# Editing a nanobody against a Tetrahymena monooxygenase family protein

The target is an antibiotic biosynthesis monooxygenase family protein from Tetrahymena thermophila.

Target sequence: MADQKLRIVATIKVKPESRDQNLVNAFKALVEETKKEEGNISYILHNDVKDPNTFVFVEEWRSPADIEKHMKSPHFTGFVGKLKAHLVAAPQIVTIRPLL

Starting nanobody, numbered sequentially along the chain: QVQLQESGGGLVQAGGSLRLSCAASGGNFDRYNMAWFRQAPGKAREFAAGITPSGGYTDYEDSVKGRFTISRDNAKNTMYLQMNSLKPEDTAVYYCAAYRIYSDGGGIYIDIDDYWGKGTQVTVSS

A model of the two together, with the target as the first chain:
Amino acid sequence: MADQKLRIVATIKVKPESRDQNLVNAFKALVEETKKEEGNISYILHNDVKDPNTFVFVEEWRSPADIEKHMKSPHFTGFVGKLKAHLVAAPQIVTIRPLL
Amino acid sequence: QVQLQESGGGLVQAGGSLRLSCAASGGNFDRYNMAWFRQAPGKAREFAAGITPSGGYTDYEDSVKGRFTISRDNAKNTMYLQMNSLKPEDTAVYYCAAYRIYSDGGGIYIDIDDYWGKGTQVTVSS
Repeated sequence: MADQKLRIVATIKVKPESRDQNLVNAFKALVEETKKEEGNISYILHNDVKDPNTFVFVEEWRSPADIEKHMKSPHFTGFVGKLKAHLVAAPQIVTIRPLL
Repeated sequence: QVQLQESGGGLVQAGGSLRLSCAASGGNFDRYNMAWFRQAPGKAREFAAGITPSGGYTDYEDSVKGRFTISRDNAKNTMYLQMNSLKPEDTAVYYCAAYRIYSDGGGIYIDIDDYWGKGTQVTVSS
């Protein structure tokens, strides 16, 4: 019961020519819809300090089941489709728990 | 893994219609999200329409809403794009694409490798 929370770190690298305000607005829309999900505790997008084309989500979720629901949502699956042509590589996603 | 081939492109007058097909082989078509992209001369390849594995959810770029209809027939391993009321601005190479989002108990994965067709030319004359 108490210890189902999970964190996600997702790294997304886009082509330099794709890095513009329209892309940032698409990320913003994803963040806004994701924060409406009951199981989402936090969902914060970051830029790499050295590389403006590298984005990192740091997320916290109530449970694995809530993450599964997010992965199937129209706002997430649609966003992945729209992003596909702009990616350098598949996003790197790690699901983690505190160790210490 | 999945191989994609488009067909149905051609030359059409403004206001006309075309139906594109994307045939898939290599298995597991019913597990993939599918999309149509288009690339106009001198422009980046851009999303036009998308459809979930079951066909239960579709999405469209604003410039094509109401004119284009994406659909799929999983029994035939084929996705379609019905394009009506075509405009010269719709002139582009149209590509079909596939992607999959899944988990394996230990992680979350997005599979977007090189699942693209070779493209089919659509030319709309005024």

All structures here are computed, so read every effect on binding as a prediction rather than a measurement.

## Mutant 1

The binder edits are alanine 97 to lysine, tyrosine 99 to leucine and isoleucine 110 to aspartate, all in CDR3. Predicted binding is sharply reduced from the starting design, the current lead, and no reliable complex emerges. Ile110 originally touches target Phe76, Val80, Pro91 and Ile93, a nonpolar patch that probably suits a charge poorly.

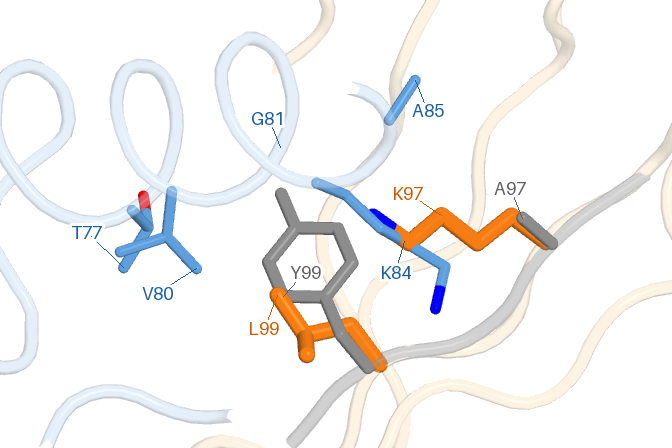
Tyrosine 99 to leucine and alanine 97 to lysine, overlaid on the earlier pose near target Val80 and Lys84, with old side chains gray, new ones orange and target residues blue. Here and below, any dashes link polar atoms that lie close in one sampled model; a bond that most other predictions lack is treated as absent in the text.

## Mutant 2

Isoleucine 101 to valine, tyrosine 102 to arginine and isoleucine 108 to glycine give a large predicted loss, with no dependable placement. In the lead, both isoleucines lie against target Met71, and Ile108 also reaches target Ile67 and Ile93. Trimming both likely removes hydrophobic packing.

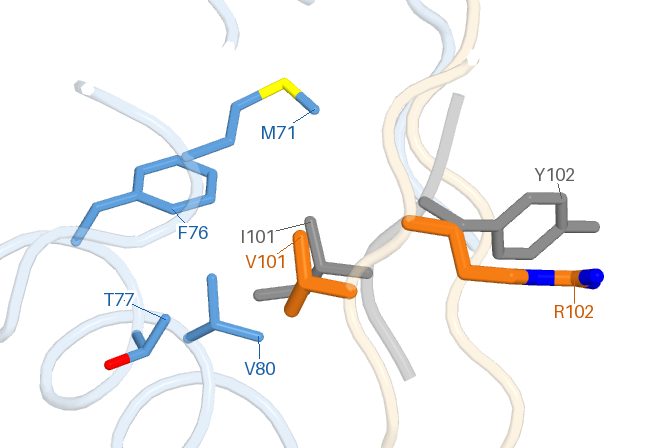
Isoleucine 101 to valine and tyrosine 102 to arginine, beside target Met71 and Phe76.

## Mutant 3

This mutant combines alanine 97 to tyrosine, alanine 98 to tyrosine, tyrosine 99 to glutamate and isoleucine 108 to phenylalanine. It is predicted to weaken binding greatly, and its new contacts are uncertain. Both alanines sit by target Lys84, where aromatic rings may not fit.

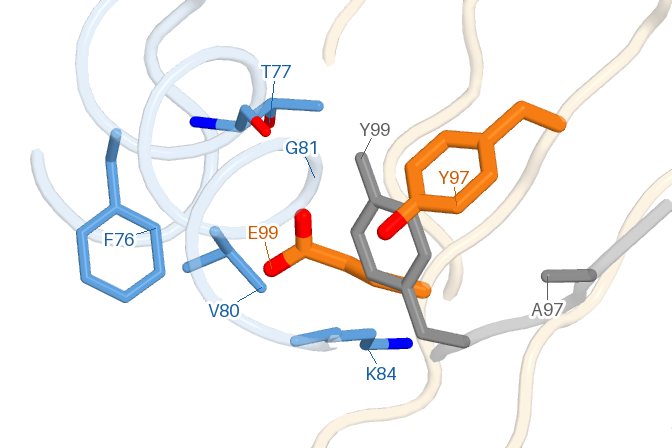
Tyrosine 99 to glutamate and alanine 97 to tyrosine, near target Val80 and Lys84.

## Mutant 4

With tyrosine 102 to leucine, isoleucine 112 to proline and aspartate 113 to asparagine, predicted binding falls steeply. No credible pose remains. The lead's backbone at 112 and 113 hydrogen-bonds to target Lys84, an arrangement that proline's rigid ring could distort.

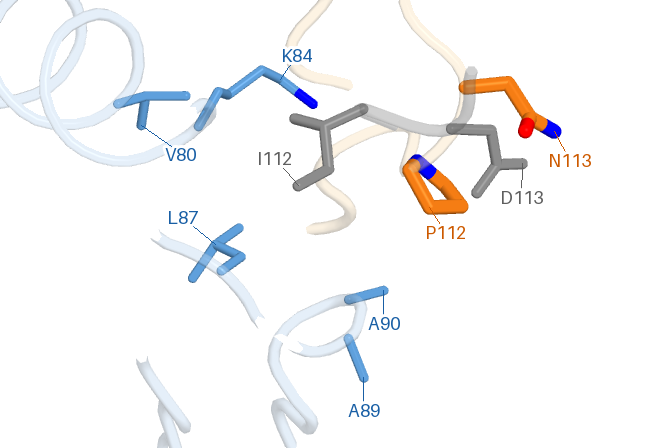
Isoleucine 112 to proline and aspartate 113 to asparagine, by target Lys84 and Leu87.

## Mutant 5

Tyrosine 99 to glycine, isoleucine 101 to arginine and aspartate 113 to glycine bring a heavy predicted loss. The new interface is unresolved, but glycine removes the ring covering target Val80 and Gly81. Arginine may also be too polar for Ile101's place against target Met71 and Phe76.

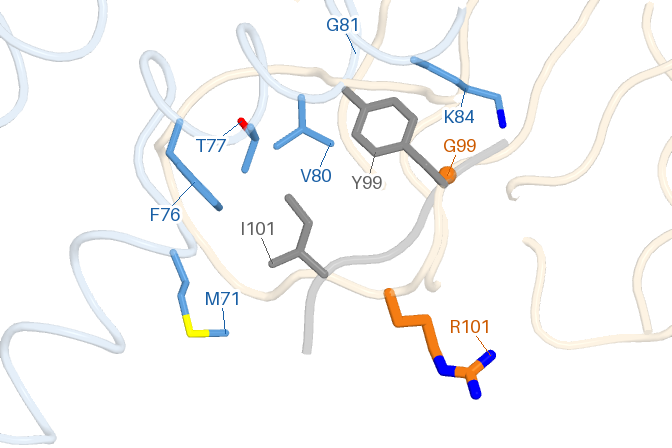
Tyrosine 99 to glycine and isoleucine 101 to arginine, superimposed on the earlier pose by target Phe76 and Val80.

## Mutant 6

Here the edits are aspartate 59 to glycine, tyrosine 99 to phenylalanine, isoleucine 110 to tyrosine and tyrosine 115 to valine. Predicted binding is greatly reduced, without a trustworthy pose. Glycine cannot keep the salt bridge from CDR2's Asp59 to target Lys82, and tyrosine may be too bulky at 110.

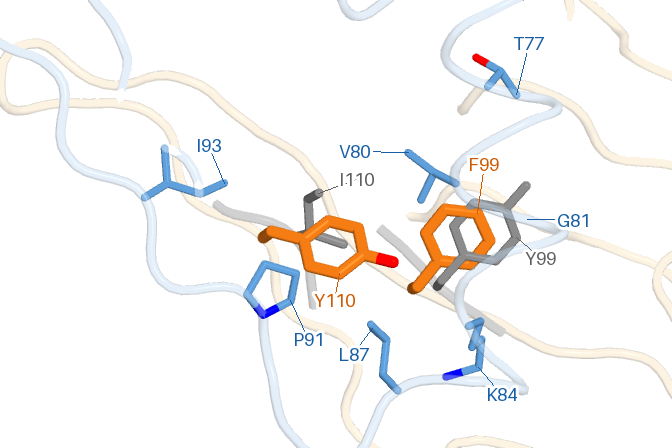
Isoleucine 110 to tyrosine and tyrosine 99 to phenylalanine, with target Val80, Pro91 and Ile93.

## Mutant 7

Serine 103 to tyrosine, isoleucine 108 to threonine and isoleucine 110 to alanine are predicted to weaken binding severely. The binder cannot be placed reliably. Both isoleucines normally meet target Ile93 on a strand, and smaller replacements probably leave it poorly covered.

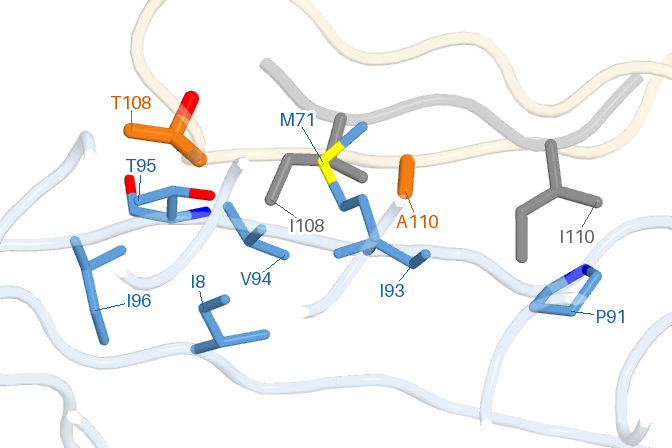
Isoleucine 108 to threonine and isoleucine 110 to alanine, mapped onto the earlier pose near target Met71 and Ile93.

## Mutant 8

Serine 54 to threonine, tyrosine 99 to phenylalanine and isoleucine 112 to valine leave predicted binding about unchanged, so the lead stays. Phe99 loses the hydrogen bond to target Thr77's backbone but keeps the ring's packing, suggesting the hydroxyl is dispensable here. Val112 preserves isoleucine's contacts, while position 54 makes no consistent contact either way.

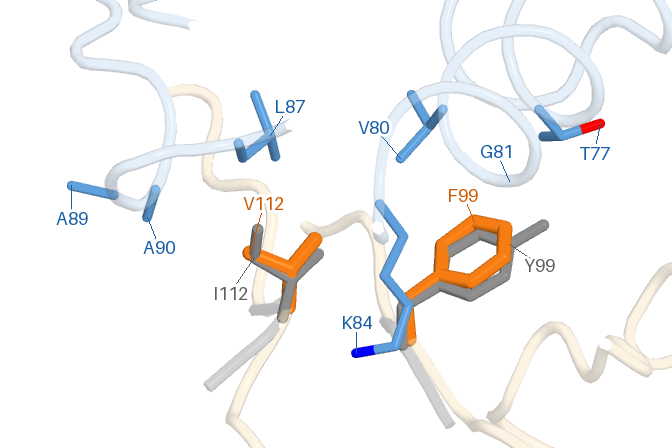
Tyrosine 99 to phenylalanine and isoleucine 112 to valine, alongside target Thr77, Lys84 and Leu87.

## Mutant 9

Serine 103 to lysine, isoleucine 108 to threonine and isoleucine 112 to tryptophan produce a predicted loss. Binder Lys103 and Asp114 gain salt bridges to target Glu68 and Lys84, respectively. However, Thr108 loses target Ile67 and Ile93, and backbone bonds from positions 98 and 112 to target Lys84 disappear. The new charge pairs apparently cannot compensate.

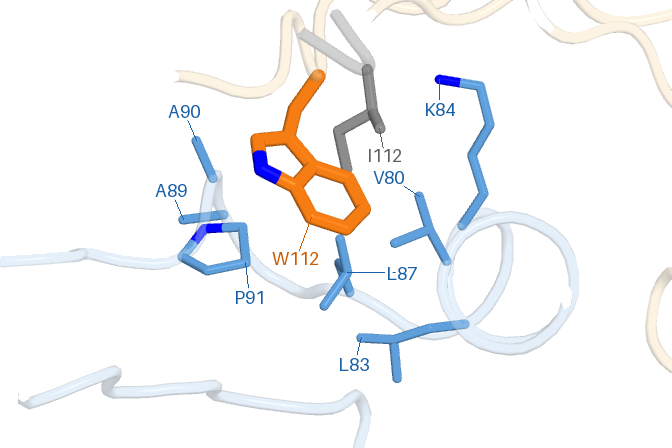
Isoleucine 112 to tryptophan, among target Val80, Lys84, Leu87 and Pro91.

## Mutant 10

After isoleucine 110 to tyrosine, isoleucine 112 to methionine and tyrosine 115 to phenylalanine, predicted binding is reduced. Tyr110 retains only target Pro91 from the nonpolar patch, and positions 98 and 112 again lose their backbone bonds to target Lys84. Compact, branched side chains seem to seat this stretch better.

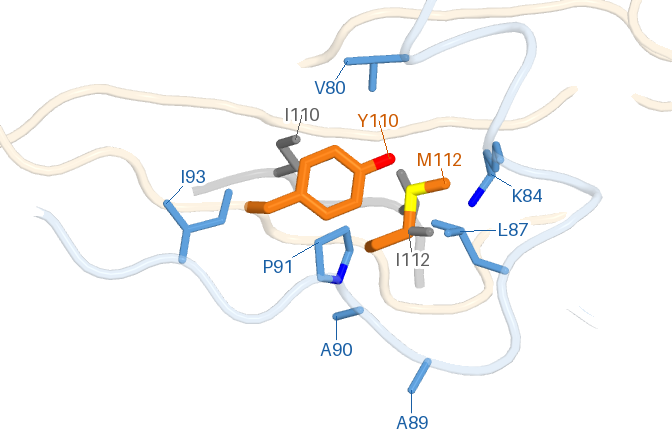
Isoleucine 112 to methionine and isoleucine 110 to tyrosine, near target Lys84 and Pro91.

## Mutant 11

Tyrosine 57 to histidine, isoleucine 112 to valine and aspartate 113 to glycine give a predicted gain, and all carry forward into the current lead. His57 still rests on target Pro74, Val112 still meets target Leu87 and Ala90, and the backbone bonds to target Lys84 persist. These unchanged contacts do not explain the improvement.

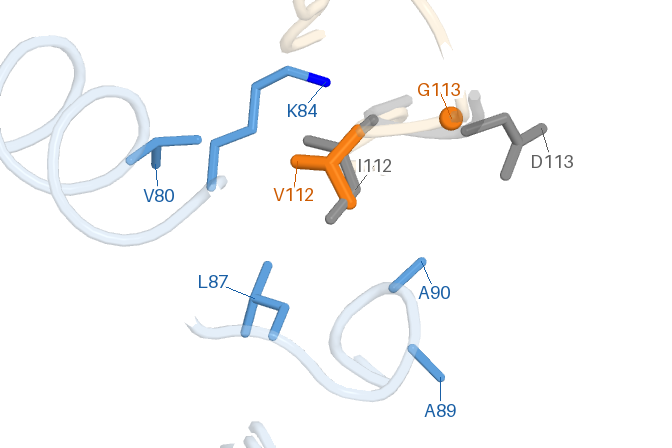
Isoleucine 112 to valine and aspartate 113 to glycine, beside target Lys84, Leu87 and Ala90.

## Mutant 12

Asparagine 33 to histidine, serine 103 to leucine and glycine 107 to asparagine are predicted to strengthen binding, making this the current lead. In CDR1, His33 turns a glancing contact with target Thr77 into packing. Leu103 offers target Met71 a more hydrophobic partner than serine. Asn107 hydrogen-bonds to the backbone and side chain of target Thr95, which glycine only grazes. Any of these could contribute.

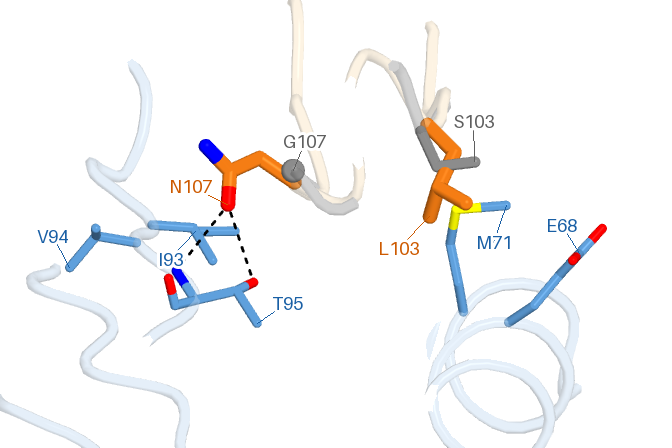
Serine 103 to leucine and glycine 107 to asparagine, with target Met71 and Thr95.

## Mutant 13

The edits are glycine 56 to arginine, alanine 97 to glycine, tyrosine 109 to glutamate and aspartate 114 to asparagine. Predicted binding is improved, and this becomes the current lead. Positions 56, 109 and 114 make no lasting contact before or after. Gly97 largely releases target Lys84 and Gly113 loses its bond to it, while framework Arg45 gains packing against target Ala85. The contacts offer no clear cause.

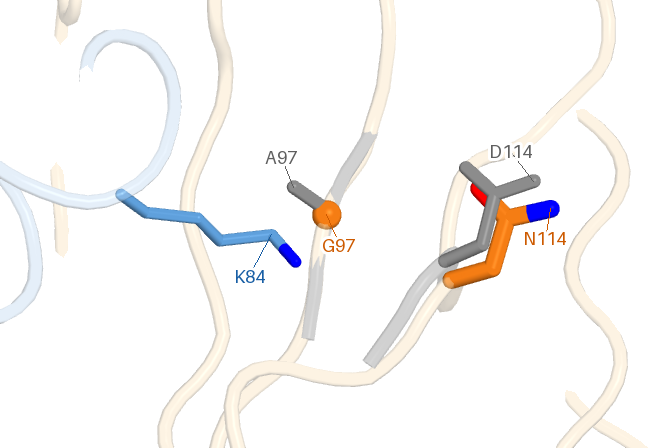
Alanine 97 to glycine and aspartate 114 to asparagine, around target Lys84.

## Mutant 14

Alanine 98 to tyrosine, glycine 106 to aspartate, isoleucine 108 to leucine and isoleucine 110 to aspartate cause a large predicted loss, with no convincing complex. The lead's Ala98 and Gly106 make backbone bonds to target Lys84 and Thr95, which larger residues might disturb. Asp110 would again face a nonpolar patch, where burying charge is costly.

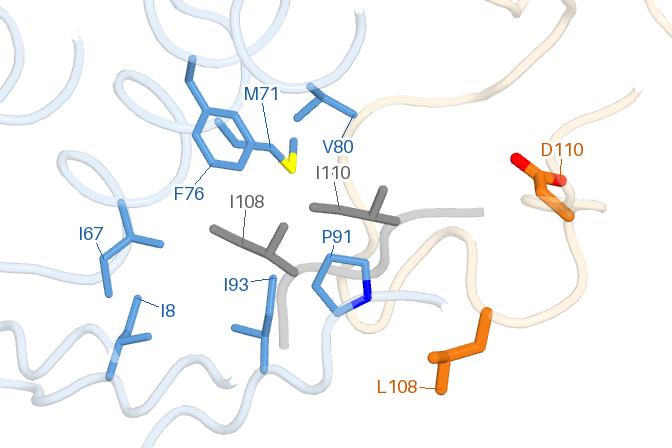
Isoleucine 108 to leucine and isoleucine 110 to aspartate, overlaid on the earlier pose by target Phe76 and Ile93.

## Mutant 15

With alanine 98 to valine, tyrosine 99 to phenylalanine, glycine 106 to alanine and isoleucine 108 to threonine, predicted binding is sharply reduced. Backbone bonds at 98 and 106 survive, but Phe99 loses hydrogen bonds to target Thr77 and Gly81. Thr108 gives up target Ile67 and Phe76, and binder Ile101 also loses packing. Since mutant 8 tolerates Phe99, Thr108 is a likelier suspect, though not isolated.

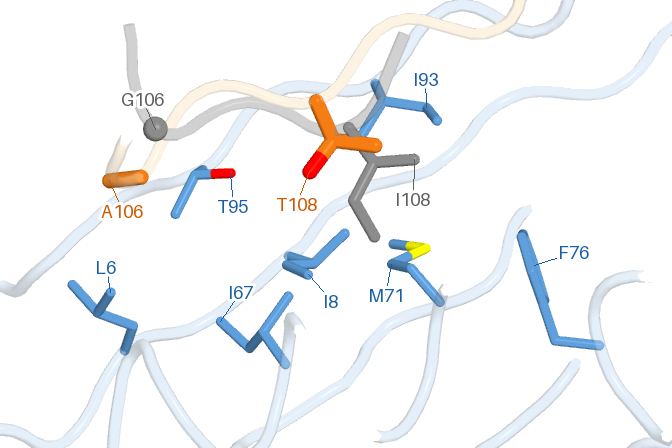
Isoleucine 108 to threonine and glycine 106 to alanine, near target Ile67, Phe76 and Thr95.

## Mutant 16

Leucine 103 to tryptophan, asparagine 107 to isoleucine, isoleucine 108 to proline and glycine 113 to alanine are predicted to weaken binding. Trp103 reaches target Pro64 and Ile67 and hydrogen-bonds to target Glu68. Yet Pro108 keeps only target Met71, and positions 106 and 107 lose their bonds to target Thr95. Those losses seem to dominate.

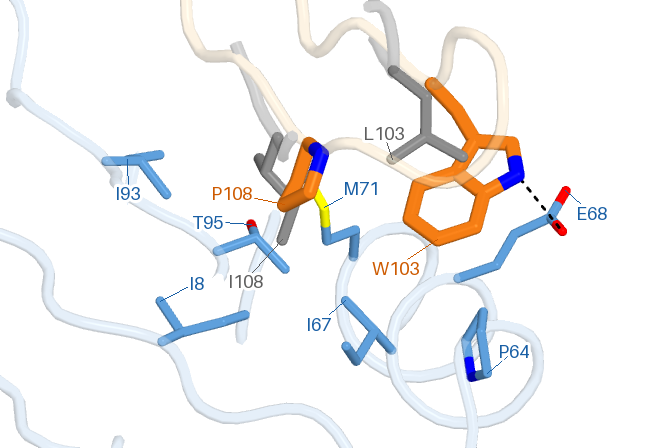
Isoleucine 108 to proline and leucine 103 to tryptophan, by target Ile67, Glu68 and Met71.

## Mutant 17

Isoleucine 108 to serine, isoleucine 110 to valine and tyrosine 115 to arginine yield a steep predicted loss. Ser108 holds only target Met71, and Val110 trades target Ile93 for Phe76, while Arg115 stays peripheral. Binder Ile101 and Asn107 also lose contacts, suggesting that the two replaced isoleucines help position the wider loop.

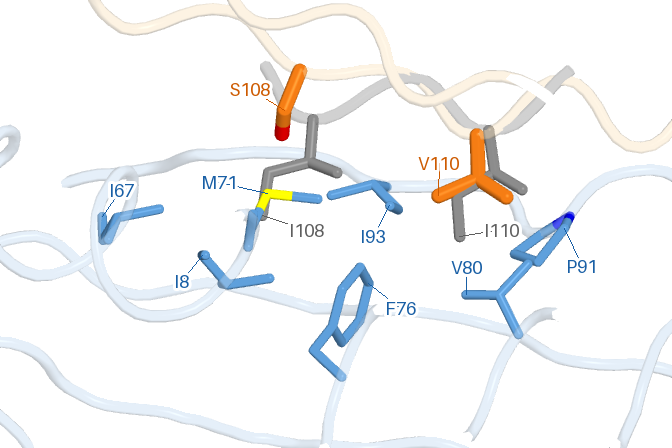
Isoleucine 110 to valine and isoleucine 108 to serine, with target Met71, Phe76 and Ile93.

## Mutant 18

This mutant carries glycine 97 to valine, isoleucine 101 to valine, leucine 103 to threonine and glycine 113 to aspartate. Predicted binding is greatly reduced, and the pose is uncertain. Shortening Ile101 and Leu103 may loosen their packing around target Met71, while Val97 could crowd target Lys84.

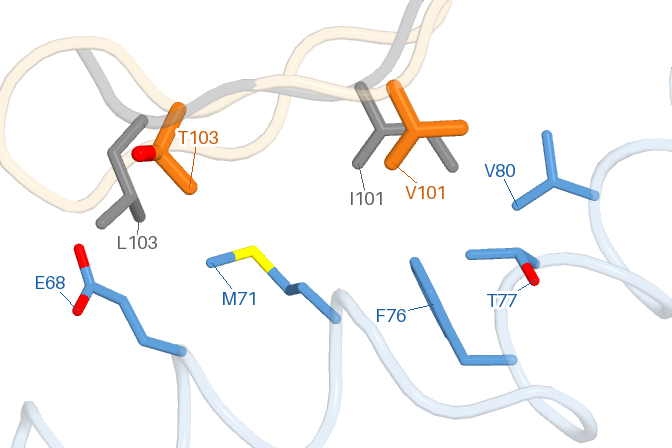
Isoleucine 101 to valine and leucine 103 to threonine, beside target Glu68, Met71 and Phe76.

## Mutant 19

Glycine 97 to alanine, leucine 103 to arginine and isoleucine 108 to glutamate are predicted to weaken binding drastically. Ala97 regains packing against target Lys84, but Arg103 leaves target Glu68 and Met71, and Glu108 loses target Phe76 and Ile93. Hydrogen bonding to target Thr95 also thins. Glutamate likely fits this hydrophobic site poorly.

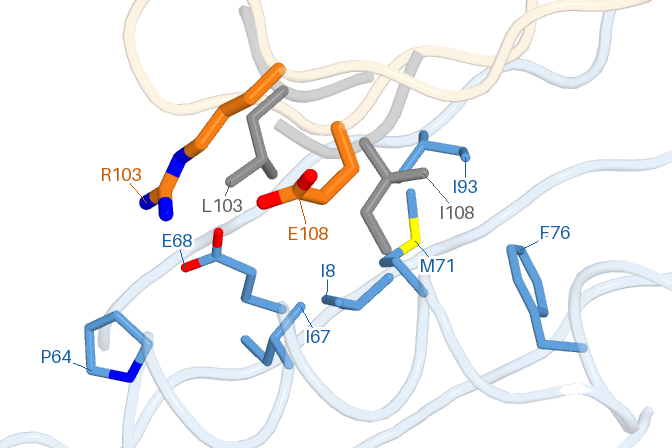
Isoleucine 108 to glutamate and leucine 103 to arginine, near target Pro64, Met71 and Ile93.

## What the target wants from a binder

Mutant 13 is the best design overall, accumulating the edits of mutants 11, 12 and 13. Its predicted binding is greatly improved over the start, with a confidently modeled interface.

Final sequence: QVQLQESGGGLVQAGGSLRLSCAASGGNFDRYHMAWFRQAPGKAREFAAGITPSGRHTDYEDSVKGRFTISRDNAKNTMYLQMNSLKPEDTAVYYCGAYRIYLDGGNIEIDVGNYWGKGTQVTVSS

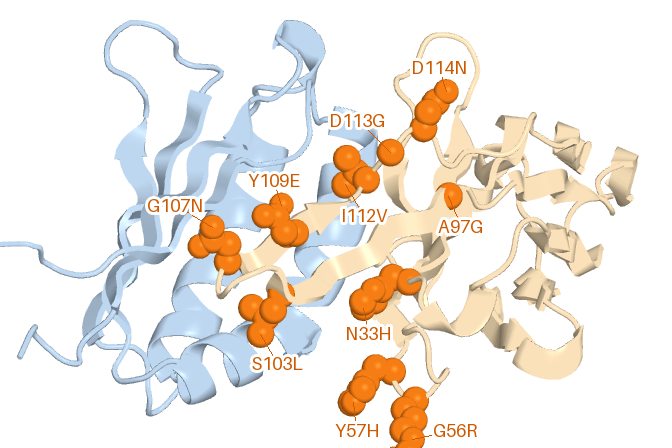
The final complex, with the target pale blue, the binder pale orange and side chains that differ from the start as orange spheres.

The predictions favor a hydrophobic CDR3 core, with Ile101, Ile108 and Ile110 covering target Ile67, Met71, Phe76, Val80, Pro91 and Ile93. Every mutant that alters one of these binder isoleucines shows a predicted loss, although each carries other edits too.

Around that core, they favor an aromatic ring at binder position 99, valine or isoleucine at 112, and small residues at 97 and 98, with backbone bonds from 98 and 112 to target Lys84. His33, Leu103 and Asn107 are favored as a group, adding packing and hydrogen bonds, the latter to target Thr95. The best design also retains Asp59's salt bridge and the packing of framework Phe37, Phe47 and Trp116 along target residues 81 to 85.

The predictions argue against charged, polar or shortened side chains in the core, bulky rings at 97, 98 or 110, and proline or long side chains at 112. Extra contacts at the rim do not appear to repay the loss of core packing.